The target was a DUF4176 domain-containing protein from Eubacteriales.

Target sequence: MVMNKKIEQLLPIGTVVRIKGAKKRIMIHGIMIKIGDTNYDYAGVLYPEGLLGTESQIAFQAEDIDKIDFIGFIDAERQAFIAEQVIKQESEESNE

Starting nanobody (VHH) sequence: QVQLVETGGGLVQAGGSLRLSCAASGRDFSGYAMAWFRQAPGTEREFVALIDADGRTNYADSVKGRFVISRDNDKNMAYLQMNSLKSEDTAIYYCGASLVPRPDYFGKGPLGVYWGQGTQVTVSS

The two are predicted to dock like this:
């Protein structure tokens, strides 16, 4: 239940955020990222630099976000993708 | 291009003090968290201290009250004052930088963490 709600609350890629305790902004370019044994809500790149052929990607969690400066593009295709992910998670966790 | 360089390590008697410095270059790190980790032979790298971009600090329980992390953003530097040193403090000390000011982000996994090459601290009894 909480994890399904968490997926539905993920910000769209292209969203620009500020991180608690940091003074650079990040543009989200990935969601639901697994690195090693750890799942992360987001991956992003430094704003405004982007991914200019250098290693500037950062993985982080929703609770690391201090402020949202811009919300990325949301359309039917994006919402369908999110809905599919919620359904997959529910079928995997249906032993209540 | 981006480089973190630790200095100030060495041999010290138990009960003594050392001050480590981390000189950063190739990027302004004033917006980043700076951290110290350490690694003794045969162990995983462990968290020591962190200071975020706002100056808030976080310490491992094993060093609280003995170690003080600080930074000088004008000089792109971080420091670790180590007091009341114990033999178990013997390790290679690494300076790290990350935009996300959480100790678990400096370990395995997260992207965008910068590390120095380390400086040896040896505490003799």
């Amino acid at each position: 239940m909480v994890m399904n709600k968490k997926i539905e609350q993920l910000l769209p890629i292209g969203t620009v955020v500020r991180i608690k305790g940091a003074k650079k902004r990040i543009m989200i370019h990935g969601i639901m990222i697994k690195i090693g044994d750890t799942n992360y809500d987001y991956a992003g790149v430094l704003y405004p630099e982007g991914l200019l052929g250098t290693e500037s990607q950062i993985a982080f969690q929703a609770e690391d976000i201090d402020k949202i400066d811009f919300i990325g593009f949301i359309d039917a295709e994006r919402q369908a993708f999110i809905a599919e992910q919620v359904i997959k998670q529910e079928s995997e966790e249906s032993n209540e | 291009q981006v480089q973190l360089v630790e200095t100030g390590g060495g041999l010290v008697q138990a009960g003594g003090s050392l001050r480590l410095s981390c000189a950063a270059s190739g990027r302004d790190f004033s917006g980043y968290a700076m951290a110290w980790f350490r690694q003794a032979p045969g162990t995983e790298r462990e968290f020591v201290a962190l200071i975020d971009a706002d100056g808030r600090t976080n310490y491992a329980d094993s060093v609280k009250g003995r170690f003080v992390i600080s930074r000088d953003n004008d000089k792109n530097m971080a420091y670790l004052q180590m007091n009341s040193l114990k033999s178990e403090d013997t390790a290679i000390y690494y300076c790290g930088a990350s935009l996300v000011p959480r100790p678990d982000y400096f370990g395995k996994g997260p992207l965008g963490v910068y590390w120095g090459q380390g400086t040896q601290v040896t505490v003799s009894s």

All structures and changes in binding described here were computed, not measured.

## Variant 1

The substitution p.Leu111Trp enlarged a binder CDR3 residue that lay against target Gln57. Afterwards, predicted affinity was higher, and this became the running best. Trp111 kept Gln57 and added target Ile33, Ile35 and Ala43, so its broad ring probably covered a hydrophobic patch better.

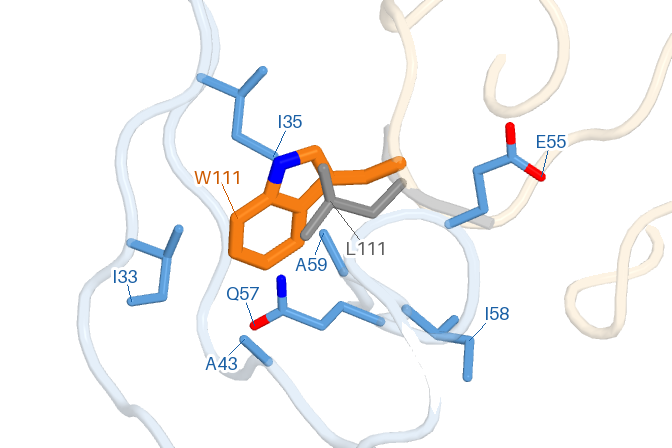
p.Leu111Trp, with the old side chain gray, the new one orange, and target residues including Ile33, Ile35 and Gln57 blue. These views use one predicted model apiece and draw its polar contacts as dashes; the text follows the consensus of the predictions, so the two can differ.

## Variant 2

In CDR3, p.Leu99Ile reshaped a side chain touching target Ala22, Lys24 and Ile26. The complex was predicted to form about as readily, and the running best stayed. Ile99 met target Ile19, Lys24, Leu46 and Ile58, apparently an even trade of nonpolar contacts.

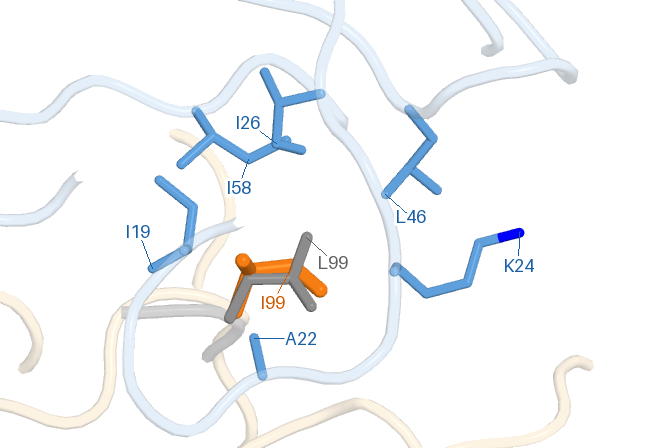
p.Leu99Ile with target Ile19, Lys24, Ile26 and Leu46.

## Variant 3

Next door, p.Val100Ile extended a residue that only grazed target Ile19, Ile58, Ala59, Phe60 and Asp64. This boosted predicted binding and was kept. Ile100 settled against Ile19, Ile58 and Phe60, its extra carbon probably filling hydrophobic space, although binder Pro101 and Tyr114 lost their packing against target Lys20 and Glu55, respectively.

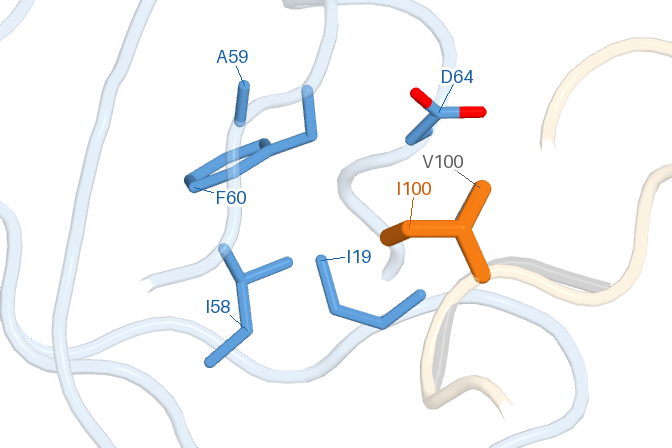
p.Val100Ile with target Ile19, Ile58 and Phe60.

## Variant 4

The CDR3 set p.Ile100Val/p.Pro101Ala/p.Arg102Ser/p.Trp111Leu reversed both retained substitutions and replaced Pro101, on target Gly21, and Arg102, salt-bridged to target Asp64. The variant was a far weaker predicted binder than the running best. Val100 held only target Ile58, Ala101 brushed Lys20, Ser102 had no steady partner, and Leu111 missed Ile33. Lost packing and charge pairing probably added up.

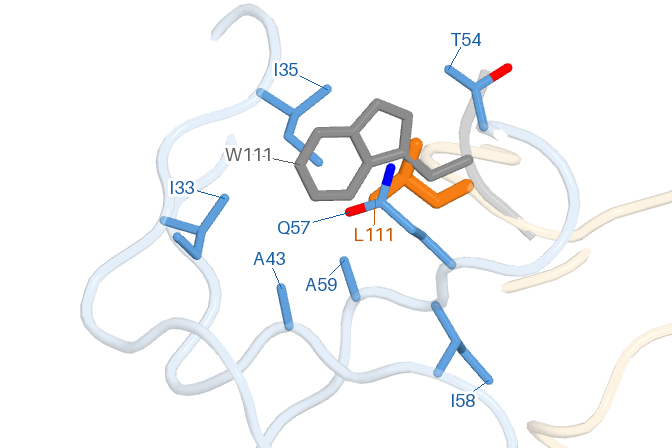
p.Trp111Leu with target Ile33, Ile35 and Gln57.

## Variant 5

All three CDRs changed in p.Tyr32Lys/p.Asp52Leu/p.Leu99Ile/p.Arg102Lys. On the target, Tyr32 had skimmed Lys24 and Leu46, Asp52 had touched Gly21, Leu99 had met Ala22, Lys24 and Ile26, and Arg102 had paired with Asp64. With these substitutions, predicted binding weakened sharply. No reliable model of the complex emerged, so the cause remained open.

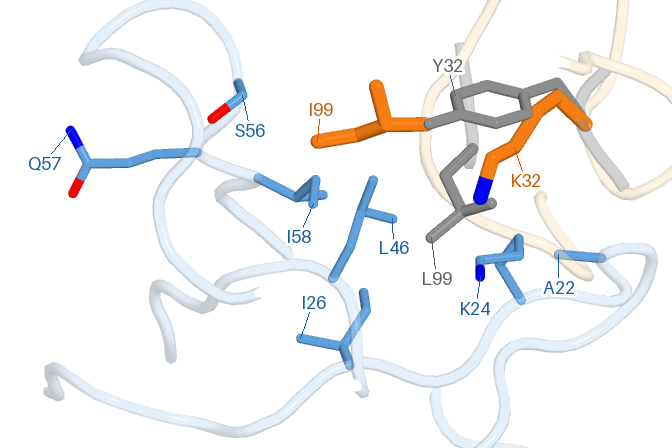
p.Tyr32Lys/p.Leu99Ile, laid onto the earlier design's pose, with target Lys24, Ile26 and Leu46.

## Variant 6

Next came p.Asp54Asn/p.Gly55Asp/p.Leu99Ile/p.Tyr105His. In CDR2, Asp54 had grazed target Gly21 and Lys23, while Gly55 had no steady partner. In CDR3, Leu99 had touched target Ala22, Lys24 and Ile26, and Tyr105 had rested on target Tyr40 and Ala59, hydrogen-bonding to the latter's backbone.

After these substitutions, predicted affinity was higher, and all were carried forward. Asn54 and Asp55 stayed peripheral, Ile99 shifted to target Ile19, Lys24 and Leu46, and His105 only brushed Tyr40 and Ala59. The contacts did not explain the gain, and p.Leu99Ile alone had earlier been neutral, so no single substitution could be credited.

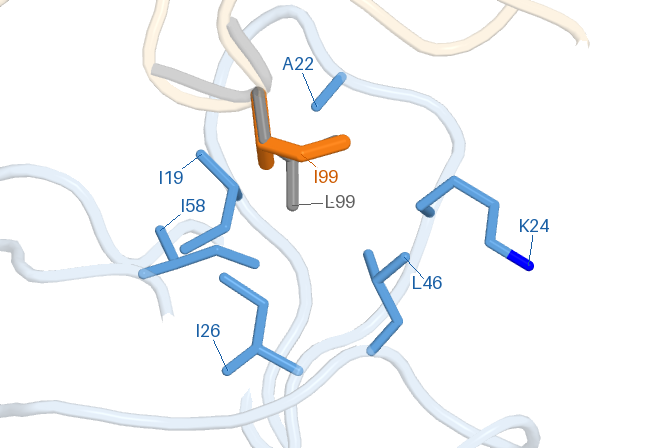
p.Leu99Ile with target Ile19, Lys24 and Leu46.

## Variant 7

In CDR1, p.Gly31Arg replaced a glycine whose backbone hydrogen-bonded to that of target Lys23. The complex was predicted to form less readily. Arg31 lay against target Lys24, but that bond vanished, as did the one between binder Ala53 and target Gly21. A bulky, positive side chain may have been a poor match for these lysines.

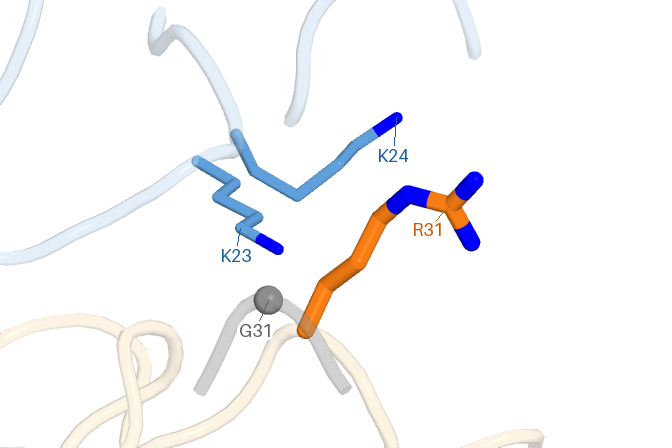
p.Gly31Arg with target Lys23 and Lys24.

## Variant 8

The set p.Ala53Gly/p.Asn54Asp/p.Ile100Leu/p.Gly112Leu spanned CDR2 and CDR3. Backbone hydrogen bonds had joined Ala53 to target Gly21, and Gly112 to target Glu55 and Gln57. Asn54 had been peripheral, and Ile100 had sat against target Ile19, Ile58 and Phe60. The combination greatly reduced predicted binding and gave no trustworthy pose. Leu112 may have obstructed backbone pairing, but it was never tested alone.

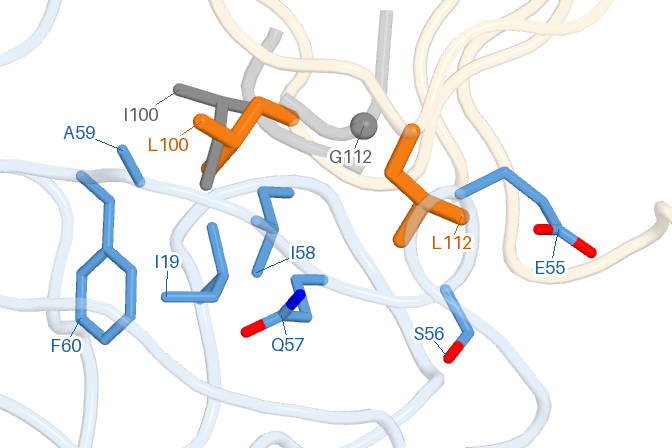
p.Ile100Leu/p.Gly112Leu with target Ile19, Glu55, Gln57 and Phe60.

## Variant 9

At the end of CDR3, p.Tyr114Trp enlarged a residue in light contact with target Glu55 and Ser56. This variant was a weaker predicted binder. Trp114 only skimmed Glu55, and binder Pro110 left target Tyr40, suggesting that the larger ring disturbed the loop.

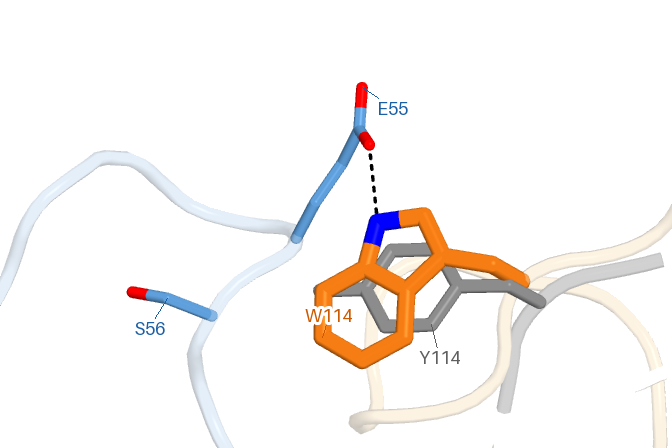
p.Tyr114Trp with target Glu55 and Ser56.

## Variant 10

In CDR3, p.Pro101Gln removed a ring resting on target Lys20 and Gly21. With it, modelled binding weakened greatly. Gln101 retained only Lys20, and binder Gly112 lost its backbone bond to target Glu55. Proline's rigidity had probably helped shape the loop.

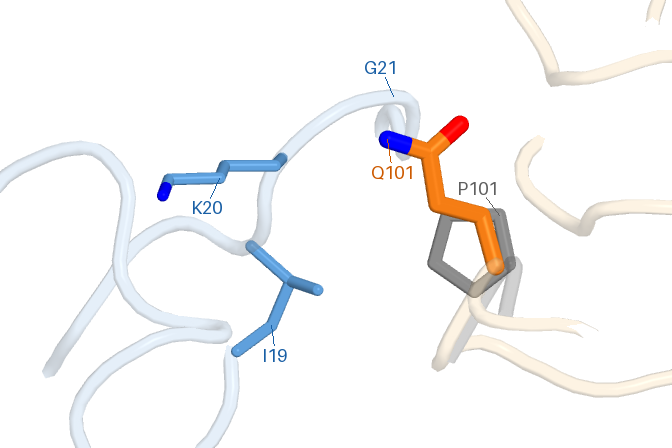
p.Pro101Gln with target Ile19, Lys20 and Gly21.

## Variant 11

The reversion p.Trp111Leu took the CDR3 ring away from target Ile33, Ile35, Ala43 and Gln57. Afterwards, computed affinity was lower. Leu111 reached target Ile35, Gln57 and Ile58 but neither Ile33 nor Ala43, again suggesting that this patch suited a broad side chain.

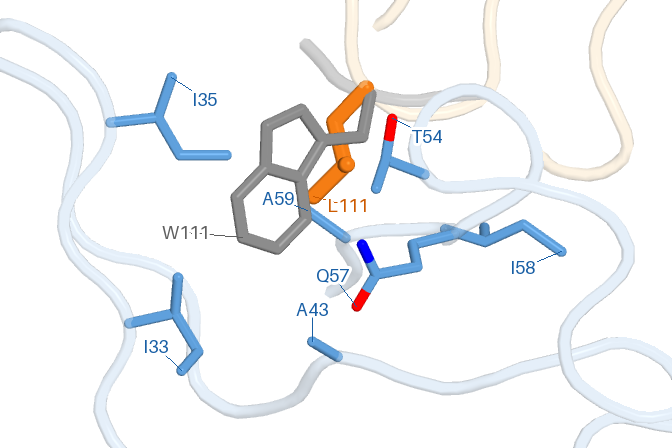
p.Trp111Leu with target Ile33, Ile35, Ala43 and Gln57.

## Variant 12

The substitution p.Arg102Ser shortened the CDR3 residue salt-bridged to target Asp64. The complex was expected to form less readily. Ser102 made no lasting contact, and backbone bonds from binder Gly31 to target Lys23 and binder Gly112 to target Glu55 disappeared. The charge pair probably helped seat the binder.

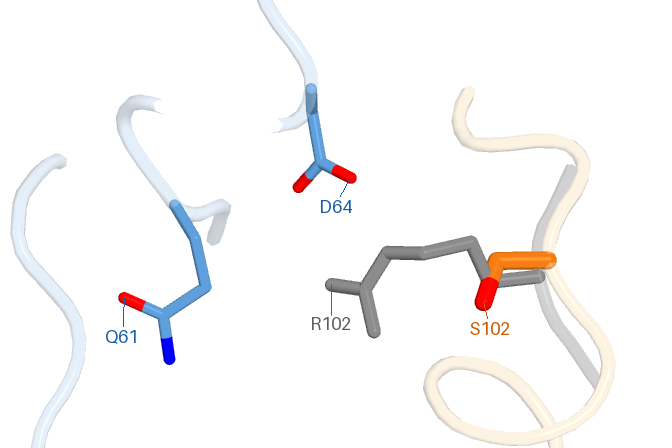
p.Arg102Ser with target Gln61 and Asp64.

## Variant 13

In CDR2, p.Asp52Ser trimmed a side chain lying against target Gly21. This reduced predicted binding. Ser52 scarcely reached Gly21, and binder Gly31 and Ala53 lost their backbone bonds to the target. Aspartate may have kept those loops aligned.

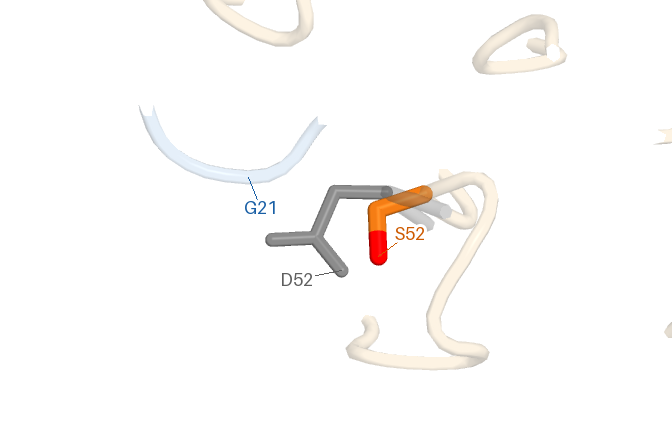
p.Asp52Ser with target Gly21.

## Variant 14

The set p.Ile99Leu/p.Pro101Leu/p.Arg102Asn/p.Lys108Asp altered CDR3. On the target, Ile99 had touched Ile19, Lys24 and Leu46, Pro101 had met Lys20 and Gly21, Arg102 had paired with Asp64, and Lys108 had leaned on Thr38. The variant was a much weaker predicted binder and could not be placed reliably. Losing Pro101 and Arg102 plausibly contributed, given their single substitutions.

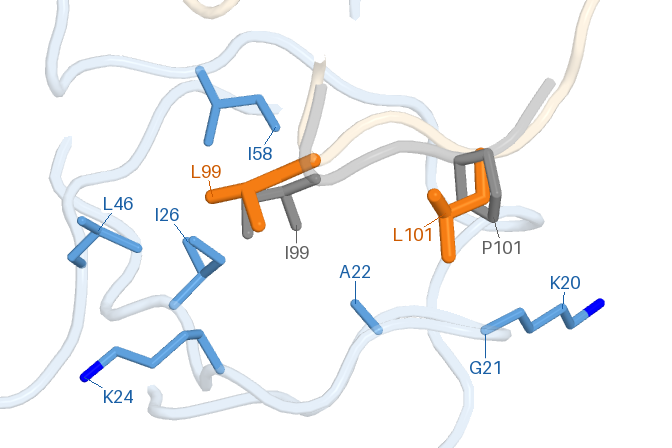
p.Ile99Leu/p.Pro101Leu with target Lys20, Gly21, Lys24 and Leu46.

## Variant 15

Every CDR changed in p.Arg27Ser/p.Asp52Gly/p.Ile100Phe/p.Pro110Thr. On the target, Arg27 had grazed Leu46, Leu52 and Ser56, Asp52 had touched Gly21, Ile100 had met Ile19, Ile58 and Phe60, and Pro110 had lain on Tyr40. With these substitutions, predicted binding weakened severely.

Phe100 added target Ile26 and Asp64, but the other new residues had no steady partners, and binder Gly31 and Ala53 lost their backbone bonds. The resemblance to p.Asp52Ser suggested that losing Asp52 was partly responsible.

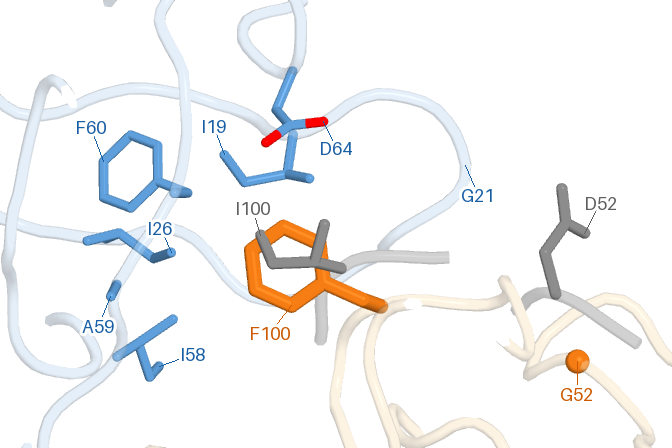
p.Asp52Gly/p.Ile100Phe with target Ile19, Gly21, Ile58 and Phe60.

## Variant 16

In CDR3, p.Ile100His replaced the side chain nestled against target Ile19, Ile58 and Phe60. Afterwards, predicted affinity was far lower. No dependable pose was found, but a polar ring probably suited this hydrophobic cluster poorly.

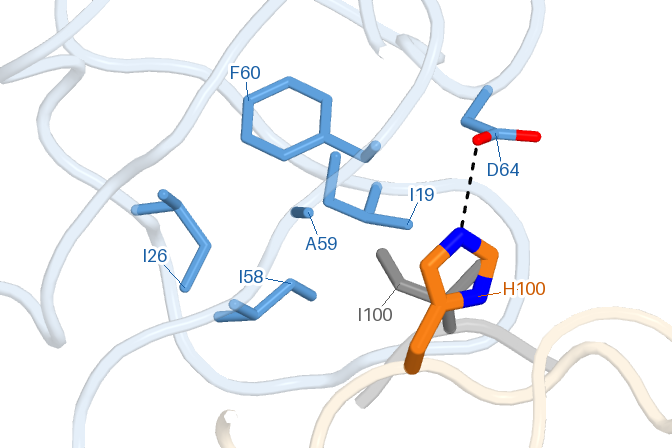
p.Ile100His with target Ile19, Ile58 and Phe60.

## Variant 17

The set p.Ile99Leu/p.Ile100Val/p.His105Tyr/p.Trp111Leu restored the starting CDR3. Both isoleucines had packed around target Ile19, His105 had brushed target Tyr40 and Ala59, and Trp111 had covered the target's Ile33 patch. The complex was predicted to form far less readily.

Leu99 regained its original contacts, and Tyr105 met target Tyr40 and Phe60 and hydrogen-bonded to Asp64. However, Val100 made only glancing contacts and Leu111 missed target Ile33 and Ala43, losses that probably dominated.

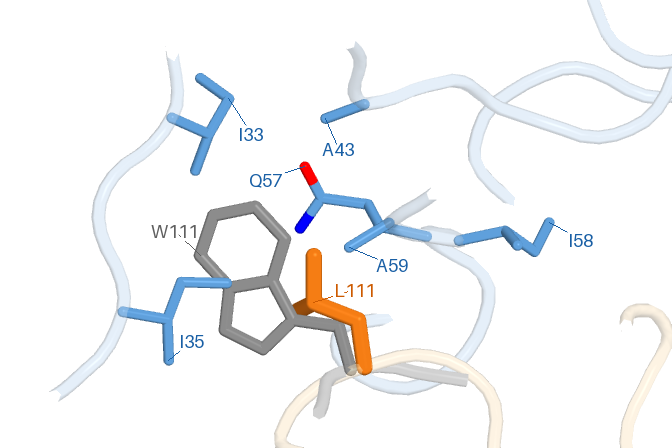
p.Trp111Leu with target Ile33, Ile35 and Ala43.

## Variant 18

In CDR3, p.Tyr114Asn removed the ring that lightly touched target Glu55 and Ser56. This greatly reduced predicted binding. Asn114 had no steady contact, and binder Gly31 and Ala53 lost their backbone bonds, although Arg102 gained a salt bridge to target Glu63. Tyrosine's own sparse contacts did not explain so large an effect; it may have supported the loop's shape.

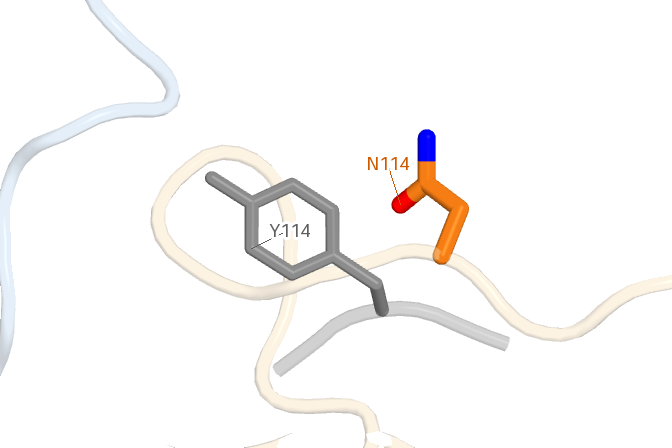
p.Tyr114Asn, with the old binder laid onto the new pose and no target residue near enough to draw.

## The overall best

Variant 6 was best, carrying p.Asp54Asn/p.Gly55Asp/p.Leu99Ile/p.Val100Ile/p.Tyr105His/p.Leu111Trp. It was predicted to bind far better than the starting nanobody, with a confidently modelled interface.

Final sequence: QVQLVETGGGLVQAGGSLRLSCAASGRDFSGYAMAWFRQAPGTEREFVALIDANDRTNYADSVKGRFVISRDNDKNMAYLQMNSLKSEDTAIYYCGASIIPRPDHFGKGPWGVYWGQGTQVTVSS

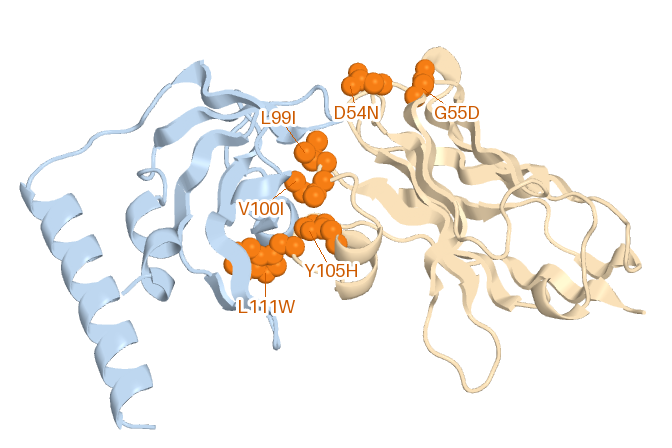
The final complex, with the target pale blue, the binder pale orange, and side chains differing from the start as orange spheres.

## What the target favored

The predictions favored well-fitted hydrophobic side chains in the binder's CDR3: isoleucine at 100 against target Ile19, Ile58 and Phe60, and tryptophan at 111 across target Ile33, Ile35, Ala43 and Gln57. Position 99 accepted leucine or isoleucine.

They also favored keeping the binder's rigid Pro101, its positive Arg102 opposite target Asp64, its Asp52 against target Gly21, and its Tyr114, despite that residue's light contact. Backbone hydrogen bonds from binder Gly31, Ala53 and Gly112 accompanied this packing.

They disfavored valine or histidine at binder position 100, leucine at 111, glutamine at 101, serine at 52 or 102, arginine at 31, and tryptophan or asparagine at 114.